User: A tyrosine on a loop of the target, a WapI family immunity protein from Eubacteriales, meets both a strand and the helix of this 70-residue minibinder.

Target: MKHRLSTENFTIEIEINIFEQEIDYPINSTLNIYVESDKFGARTTMDIDIKEFAVFVCNLKHLYDFLDGSARLEEAYSIYNYIEFWGTGNGHIVVKGCLNNHCRNGFEQELSFENEFDQTYLKIFVKELYQFYKKYLHK

Starting binder: MIDLSKYPGVEKEEKPTTKPDMLKTYENDGIYEVHLVIGGKHEILIVEDEATARAVLHDAARVFEEYMKQ

Structure prediction before any mutation:
Amino acid sequence: MKHRLSTENFTIEIEINIFEQEIDYPINSTLNIYVESDKFGARTTMDIDIKEFAVFVCNLKHLYDFLDGSARLEEAYSIYNYIEFWGTGNGHIVVKGCLNNHCRNGFEQELSFENEFDQTYLKIFVKELYQFYKKYLHK
Amino acid sequence: MIDLSKYPGVEKEEKPTTKPDMLKTYENDGIYEVHLVIGGKHEILIVEDEATARAVLHDAARVFEEYMKQ
């Protein structure tokens, strides 16, 4: 299932394929991610642990509920792909990240982005993520 | 370990002691790629079988973890 947050000048869309038989391994899921920030867009994948993704979702829910703290999503064994959300203390959320694709020919494609939006844009995105992935918190 | 200093004209090739930068997969049209970047060297294994790609990934992750503990 695709999960989408979209503002006037920022969009994130994610879809996770979970390898349930691999749940005890440190990499057990592929996350497909699309980001568009101020008309610059990228699509890539992240290799993740679904249990760590569930922690990110809880941190994002806390950020939405209290406008405090941060939530960072990153790959298990890669330093190139991440996305982080945090509160400014004024009802706004800042998002920052980097998406990278490494090609067979040695070429690299990269998008670094920063954006800001009102916390109300998180409501449905957080609700869906929490509903779908909270069950992995204790696995 | 082979001591290469005994062979004239052979430049020593050290195994990486640097922290690995990336271990991840890509999939394109049923072709699976396992990518490993250590010390600026980009190694790619390409297979057409998902189960094989997943097995290689997990074996590589175990090696990666041992590397990070050094």
């Amino acid at each position: 299932m695709k999960h989408r947050l979209s503002t006037e000048n920022f969009t994130i869309e994610i879809e996770i394929n979970i390898f349930e038989q691999e749940i005890d391994y440190p990499i057990n899921s592929t996350l497909n991610i699309y980001v568009e920030s101020d008309k610059f867009g990228a699509r890539t994948t992240m290799d993740i642990d679904i249990k760590e993704f569930a922690v990110f979702v809880c941190n994002l829910k806390h950020l939405y509920d209290f406008l405090d703290g941060s939530a960072r999503l990153e790959e298990a064994y890669s330093i190139y792909n991440y996305i982080e959300f945090w509160g400014t203390g004024n009802g706004h959320i800042v998002v920052k990240g980097c998406l990278n694709n490494h090609c067979r020919n040695g070429f690299e494609q990269e998008l670094s982005f920063e954006n800001e939006f009102d916390q109300t844009y998180l409501k449905i995105f957080v609700k869906e993520l929490y509903q779908f992935y909270k069950k992995y918190l204790h696995k | 370990m082979i001591d290469l200093s005994k062979y004239p004209g052979v430049e020593k090739e050290e195994k990486p002691t640097t922290k690995p930068d990336m271990l991840k997969t890509y999939e394109n049209d049923g072709i699976y790629e396992v990518h490993l970047v250590i010390g600026g060297k980009h190694e790619i294994l390409i297979v057409e079988d998902e189960a094989t790609a997943r097995a290689v990934l997990h074996d590589a992750a175990r090696v990666f973890e041992e590397y990070m503990k050094q």

How do they fit together?

Expert: The structures and binding effects here are all inferred by computation, not observed. That tyrosine, target Y77, pairs its backbone with binder L23 on strand 2 and touches A61 and E65 on the helix. The helix also covers target F19, E22, Y25 and I27, while the binder's sheet meets target D47, E75, H102 and R104.

User: What does I44M do on strand 4?

Expert: It is predicted to be beneficial and becomes the incumbent. Either side chain rests against target R104, so the local contacts don't explain the gain. Elsewhere, binder K24 adds a hydrogen bond to target T45 and a salt bridge to D47, while binder D21 loses its backbone bond to target I79.

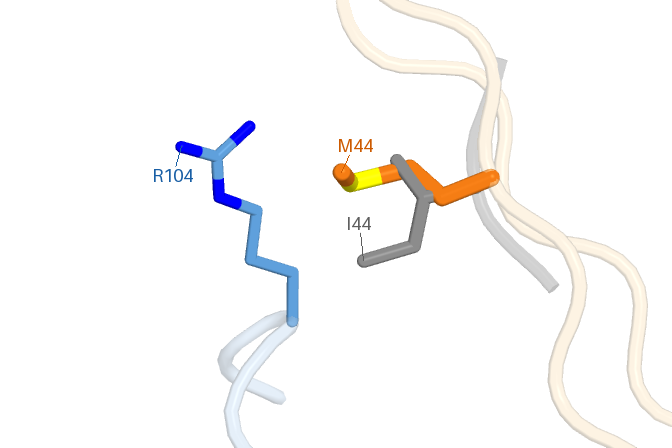
I44M beside target R104, with the old side chain gray, the new one orange and target residues blue. The close-ups each come from a single predicted structure, whose polar contacts are dashed; the description keeps to bonds found in a majority of the models.

User: And M22R, on strand 2?

Expert: This is predicted to be strongly deleterious. Binder M22 lies against target Y80 and H102, whereas the arginine variant cannot be placed reliably. A charge may suit that aromatic patch less well than methionine, which stays.

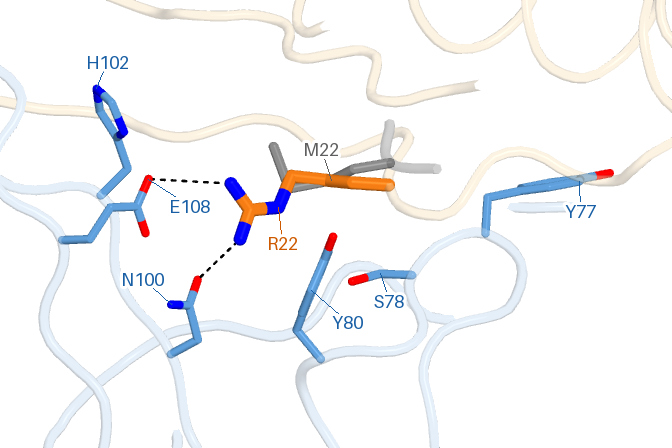
M22R with target Y77, Y80, H102 and their neighbours.

User: What about K19R, in the loop before strand 2?

Expert: The prediction is deleterious, so lysine remains. It has no stable target contact here, while arginine touches target Y77 and hydrogen-bonds to the A76 backbone. Binder K24, however, loses its newly gained bonds to target T45 and D47, which may outweigh those additions.

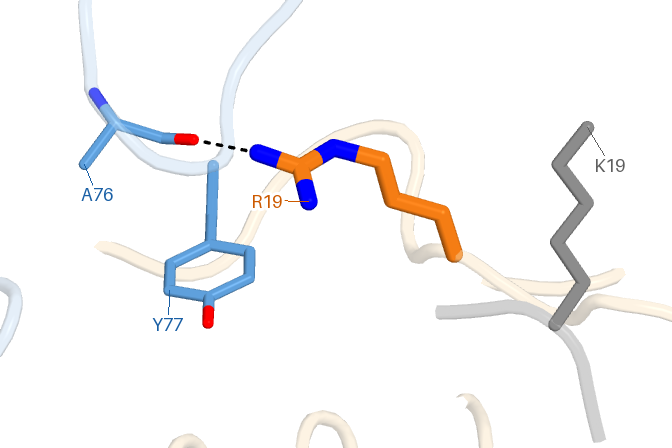
K19R near target A76 and Y77, with the old binder overlaid on the new pose.

User: How does Y26R fare on strand 2?

Expert: It is predicted to be strongly deleterious and is dropped. Arginine keeps the hydrogen bond to the target's H102 backbone and adds one to N101, but loses tyrosine's packing against H102. Ring packing probably matters here, though binder K24 also loses contacts.

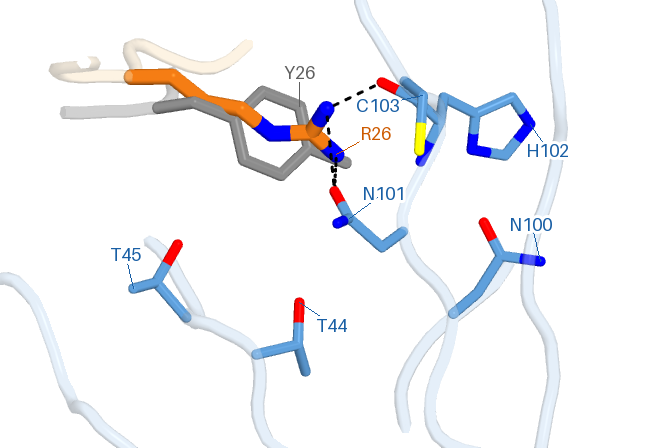
Y26R among target T45, N101, H102 and C103.

User: What happens with H58V on the helix?

Expert: A deleterious effect is predicted, and histidine stays. Valine still touches target E22 and Y25 but cannot reproduce the hydrogen bond to E22, suggesting that this carboxylate prefers a polar partner.

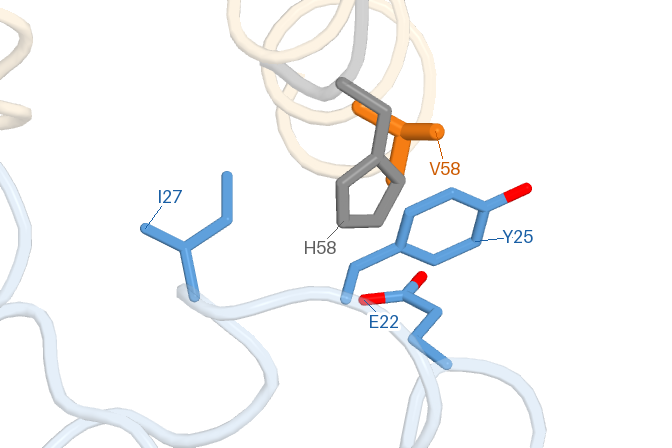
H58V facing target E22, Y25 and I27.

User: And R54V, one turn away?

Expert: That variant is predicted to be strongly deleterious and is set aside. Arginine lies along target F19 and E22, forming a salt bridge with the latter. Valine retains only the F19 contact, so lost charge and reach are both plausible causes.

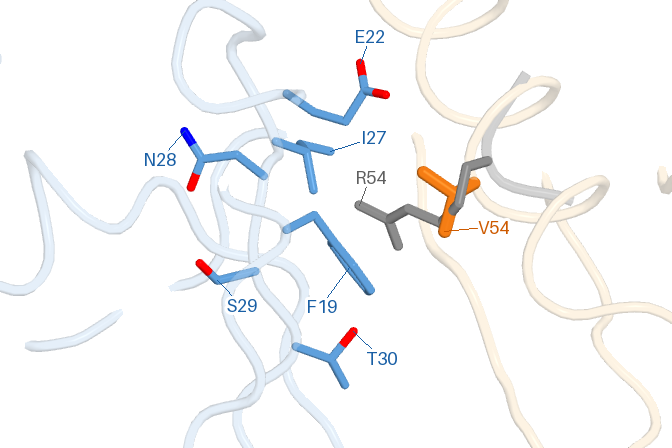
R54V with target F19, E22 and I27 through T30.

User: What does L23V do on strand 2?

Expert: It is predicted to be beneficial, and joins I44M in the incumbent. Both residues touch target Y77 and hydrogen-bond to it backbone to backbone. Nearby, binder P20 gains contact with target I79, and binder M22 trades target H102 for S78. Valine's preference for strands may help settle this segment.

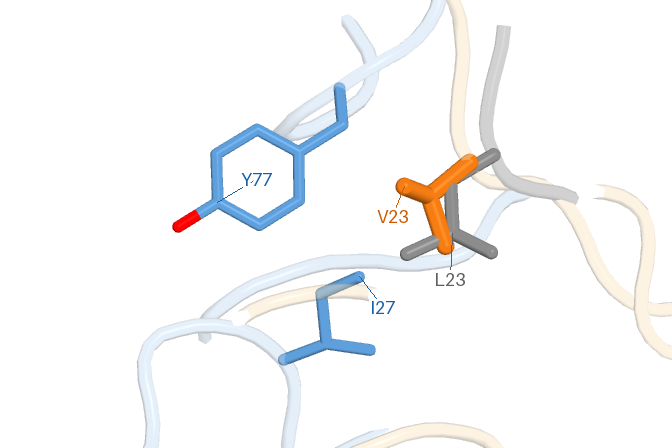
L23V beside target I27 and Y77.

User: What about K19R on this background?

Expert: Here it is predicted to be neutral, leaving the incumbent unchanged. Lysine now hydrogen-bonds to target H102, and arginine leans on that residue instead, apparently an even exchange. The same mutation can thus fare differently in different backgrounds.

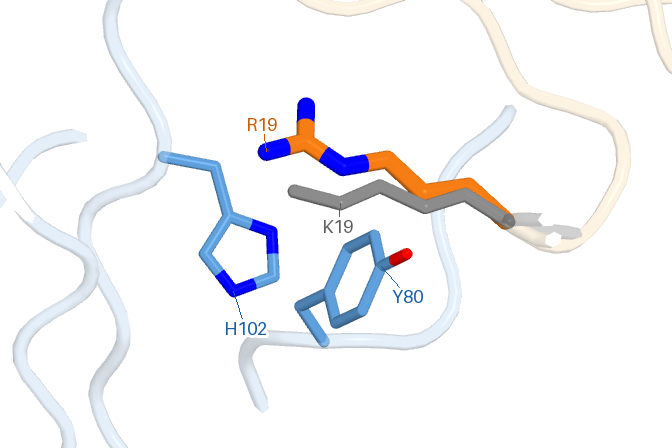
K19R near target Y80 and H102.

User: And T25D, on strand 2?

Expert: The prediction is strongly deleterious, so threonine stays. It hydrogen-bonds to target D47 through both backbone and side chain, while the aspartate variant has no dependable docked arrangement. Repulsion between neighbouring carboxylates is a likely reason.

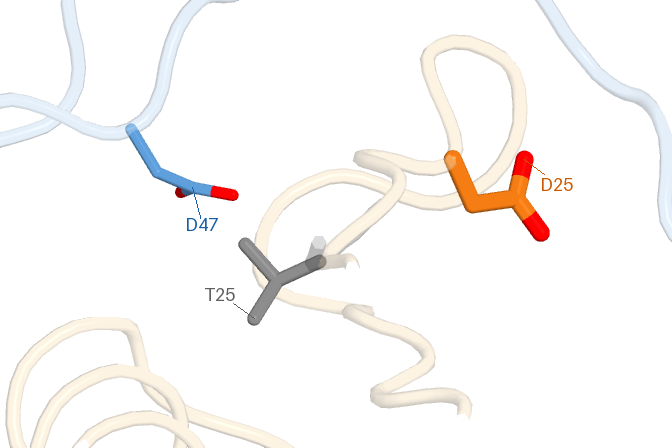
T25D beside target D47, with the variant overlaid on the earlier design's pose.

User: How about K24S next door?

Expert: It is predicted to be deleterious and is not kept. Lysine forms salt bridges with target D47 and E75 and hydrogen-bonds to T45. Serine only grazes D47, and seems to lack the length and charge this acidic patch calls for.

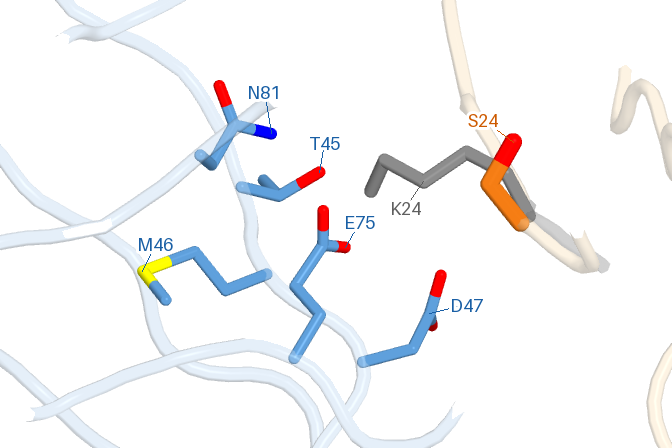
K24S with target T45, D47 and E75.

User: What does M44I+A61V do, on strand 4 and the helix?

Expert: The pair is predicted to be beneficial and is carried forward. Binder position 44 returns to isoleucine, still against target R104. At binder position 61, alanine touches only target Y77, whereas valine also reaches P26 and I27. Filling that hydrophobic patch could explain the gain, but no variant isolates A61V.

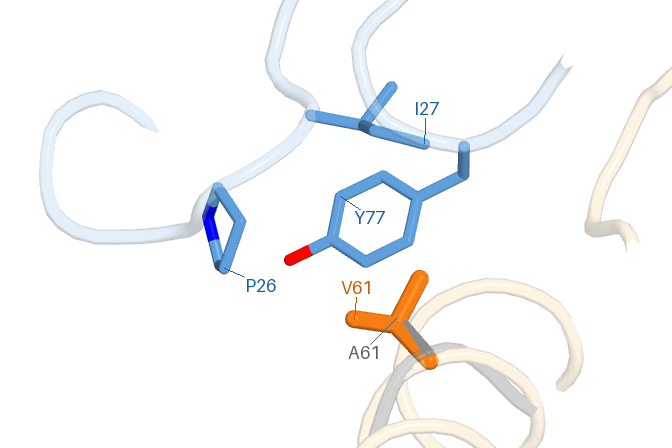
A61V against target P26, I27 and Y77.

User: And R54I on the helix?

Expert: This mutation is predicted to be deleterious, so arginine remains. Isoleucine touches both target F19 and E22 but forms no salt bridge. Taken with R54V, this suggests that nonpolar packing cannot replace the charge pair.

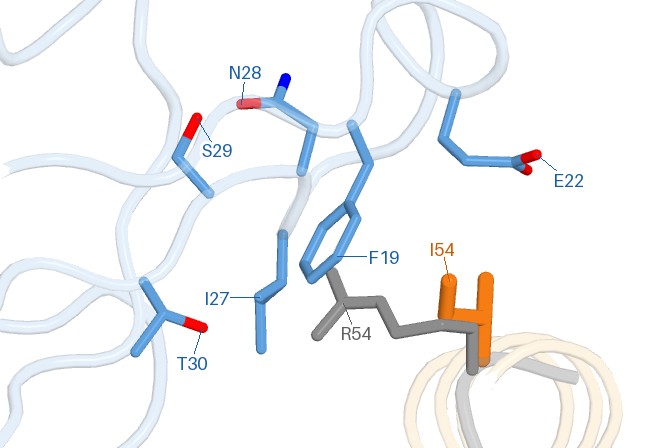
R54I with target F19, E22 and I27 through T30.

User: What about E33M on strand 3?

Expert: A deleterious effect is predicted, and glutamate stays. It rests against target R104 and hydrogen-bonds to its backbone, while methionine touches C103 instead. Binder E13 and I44 also lose their salt bridge and packing, respectively, with target R104, so that whole cluster appears to loosen.

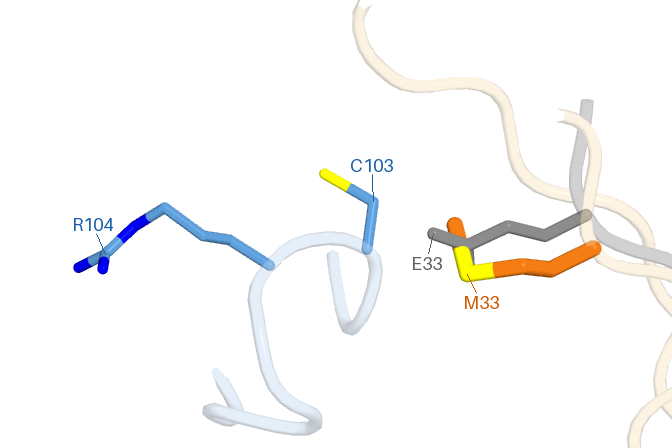
E33M beside target C103 and R104.

User: How does F64Y fare on the helix?

Expert: It is predicted to be neutral, and the incumbent stands. Either ring lies against target Y77, and the added hydroxyl finds no new partner on the target.

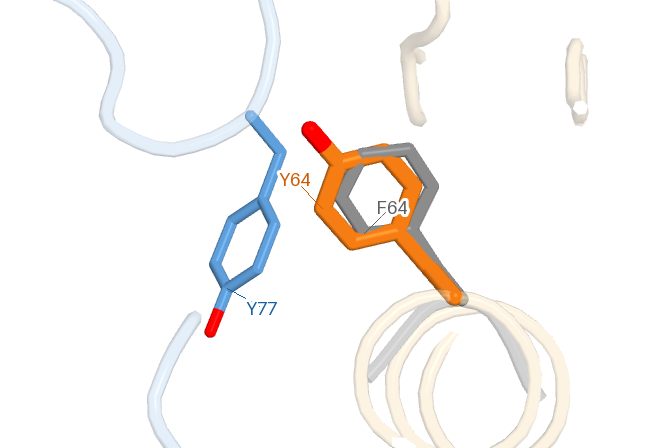
F64Y beside target Y77.

User: And V47R on strand 4?

Expert: That is predicted to be strongly deleterious and is discarded. Neither residue makes lasting contact with the target, so the effect is presumably indirect. Arginine may disturb the binder's own packing: the salt bridges from binder E13 to target R104 and from binder K24 to target D47 both disappear.

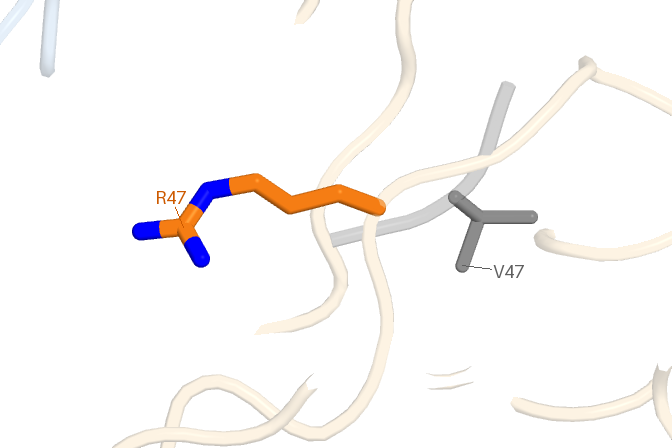
V47R, with the old binder overlaid on the new pose and no target residue near enough to draw.

User: What does H35D do on strand 3?

Expert: The prediction is strongly deleterious, so histidine stays. It touches target C103, whereas aspartate hydrogen-bonds to Y80 and touches H102. Meanwhile, binder E13 and K19 lose their salt bridges to target R104 and E108, and binder Y26 loses its bond to the target's H102 backbone. The new charge may unsettle the fit along this target loop.

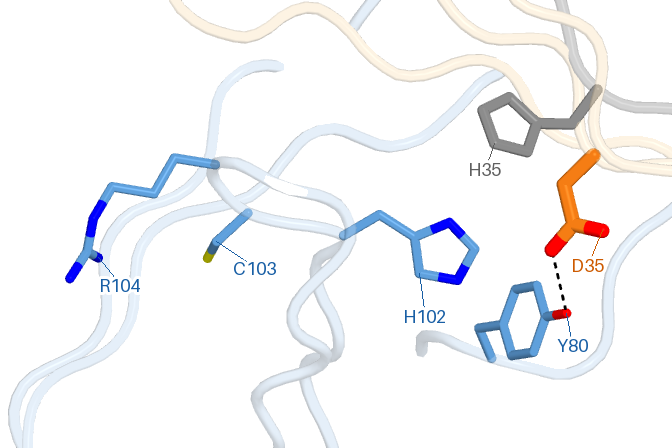
H35D among target Y80, H102, C103 and R104.

User: Which design comes out best overall?

Expert: It carries L23V+A61V, with position 44 back at isoleucine, and is predicted to be far better than the start.

Final binder: MIDLSKYPGVEKEEKPTTKPDMVKTYENDGIYEVHLVIGGKHEILIVEDEATARAVLHDAVRVFEEYMKQ

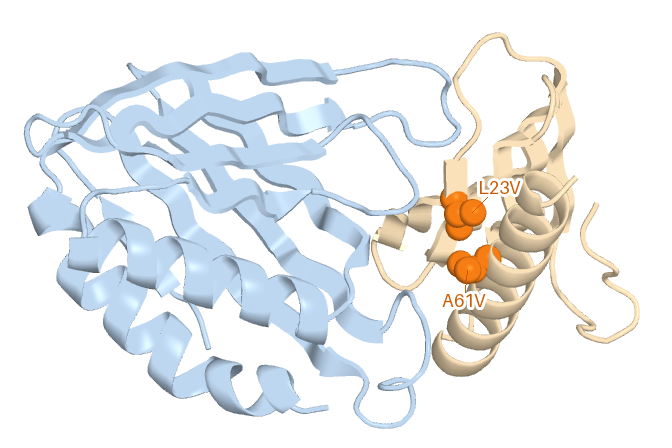
The final complex, with the target pale blue, the binder pale orange and the L23V and A61V side chains as orange spheres.

User: So what does this target want from a binder?

Expert: The predictions favor a strand paired with the backbone of target Y77, with binder V23, V61 and F64 around that tyrosine and V61 extending to target P26 and I27. Tyrosine serves about equally at binder position 64.

Along that strand, they favor methionine at 22 against target Y80, lysine at 24 between target D47 and E75, threonine at 25 bonding to target D47, and an aromatic ring at 26 against target H102. On the helix, target E22 is best matched by a positive charge at 54 and a hydrogen-bonding side chain at 58. Binder E33 and H35 suit target R104 and C103.

They disfavor arginine at binder positions 22, 26 and 47, aspartate at 25 and 35, a short side chain at 24, and nonpolar replacements at 33, 54 and 58. A new hydrogen bond is not expected to help when it comes at the cost of these established contacts.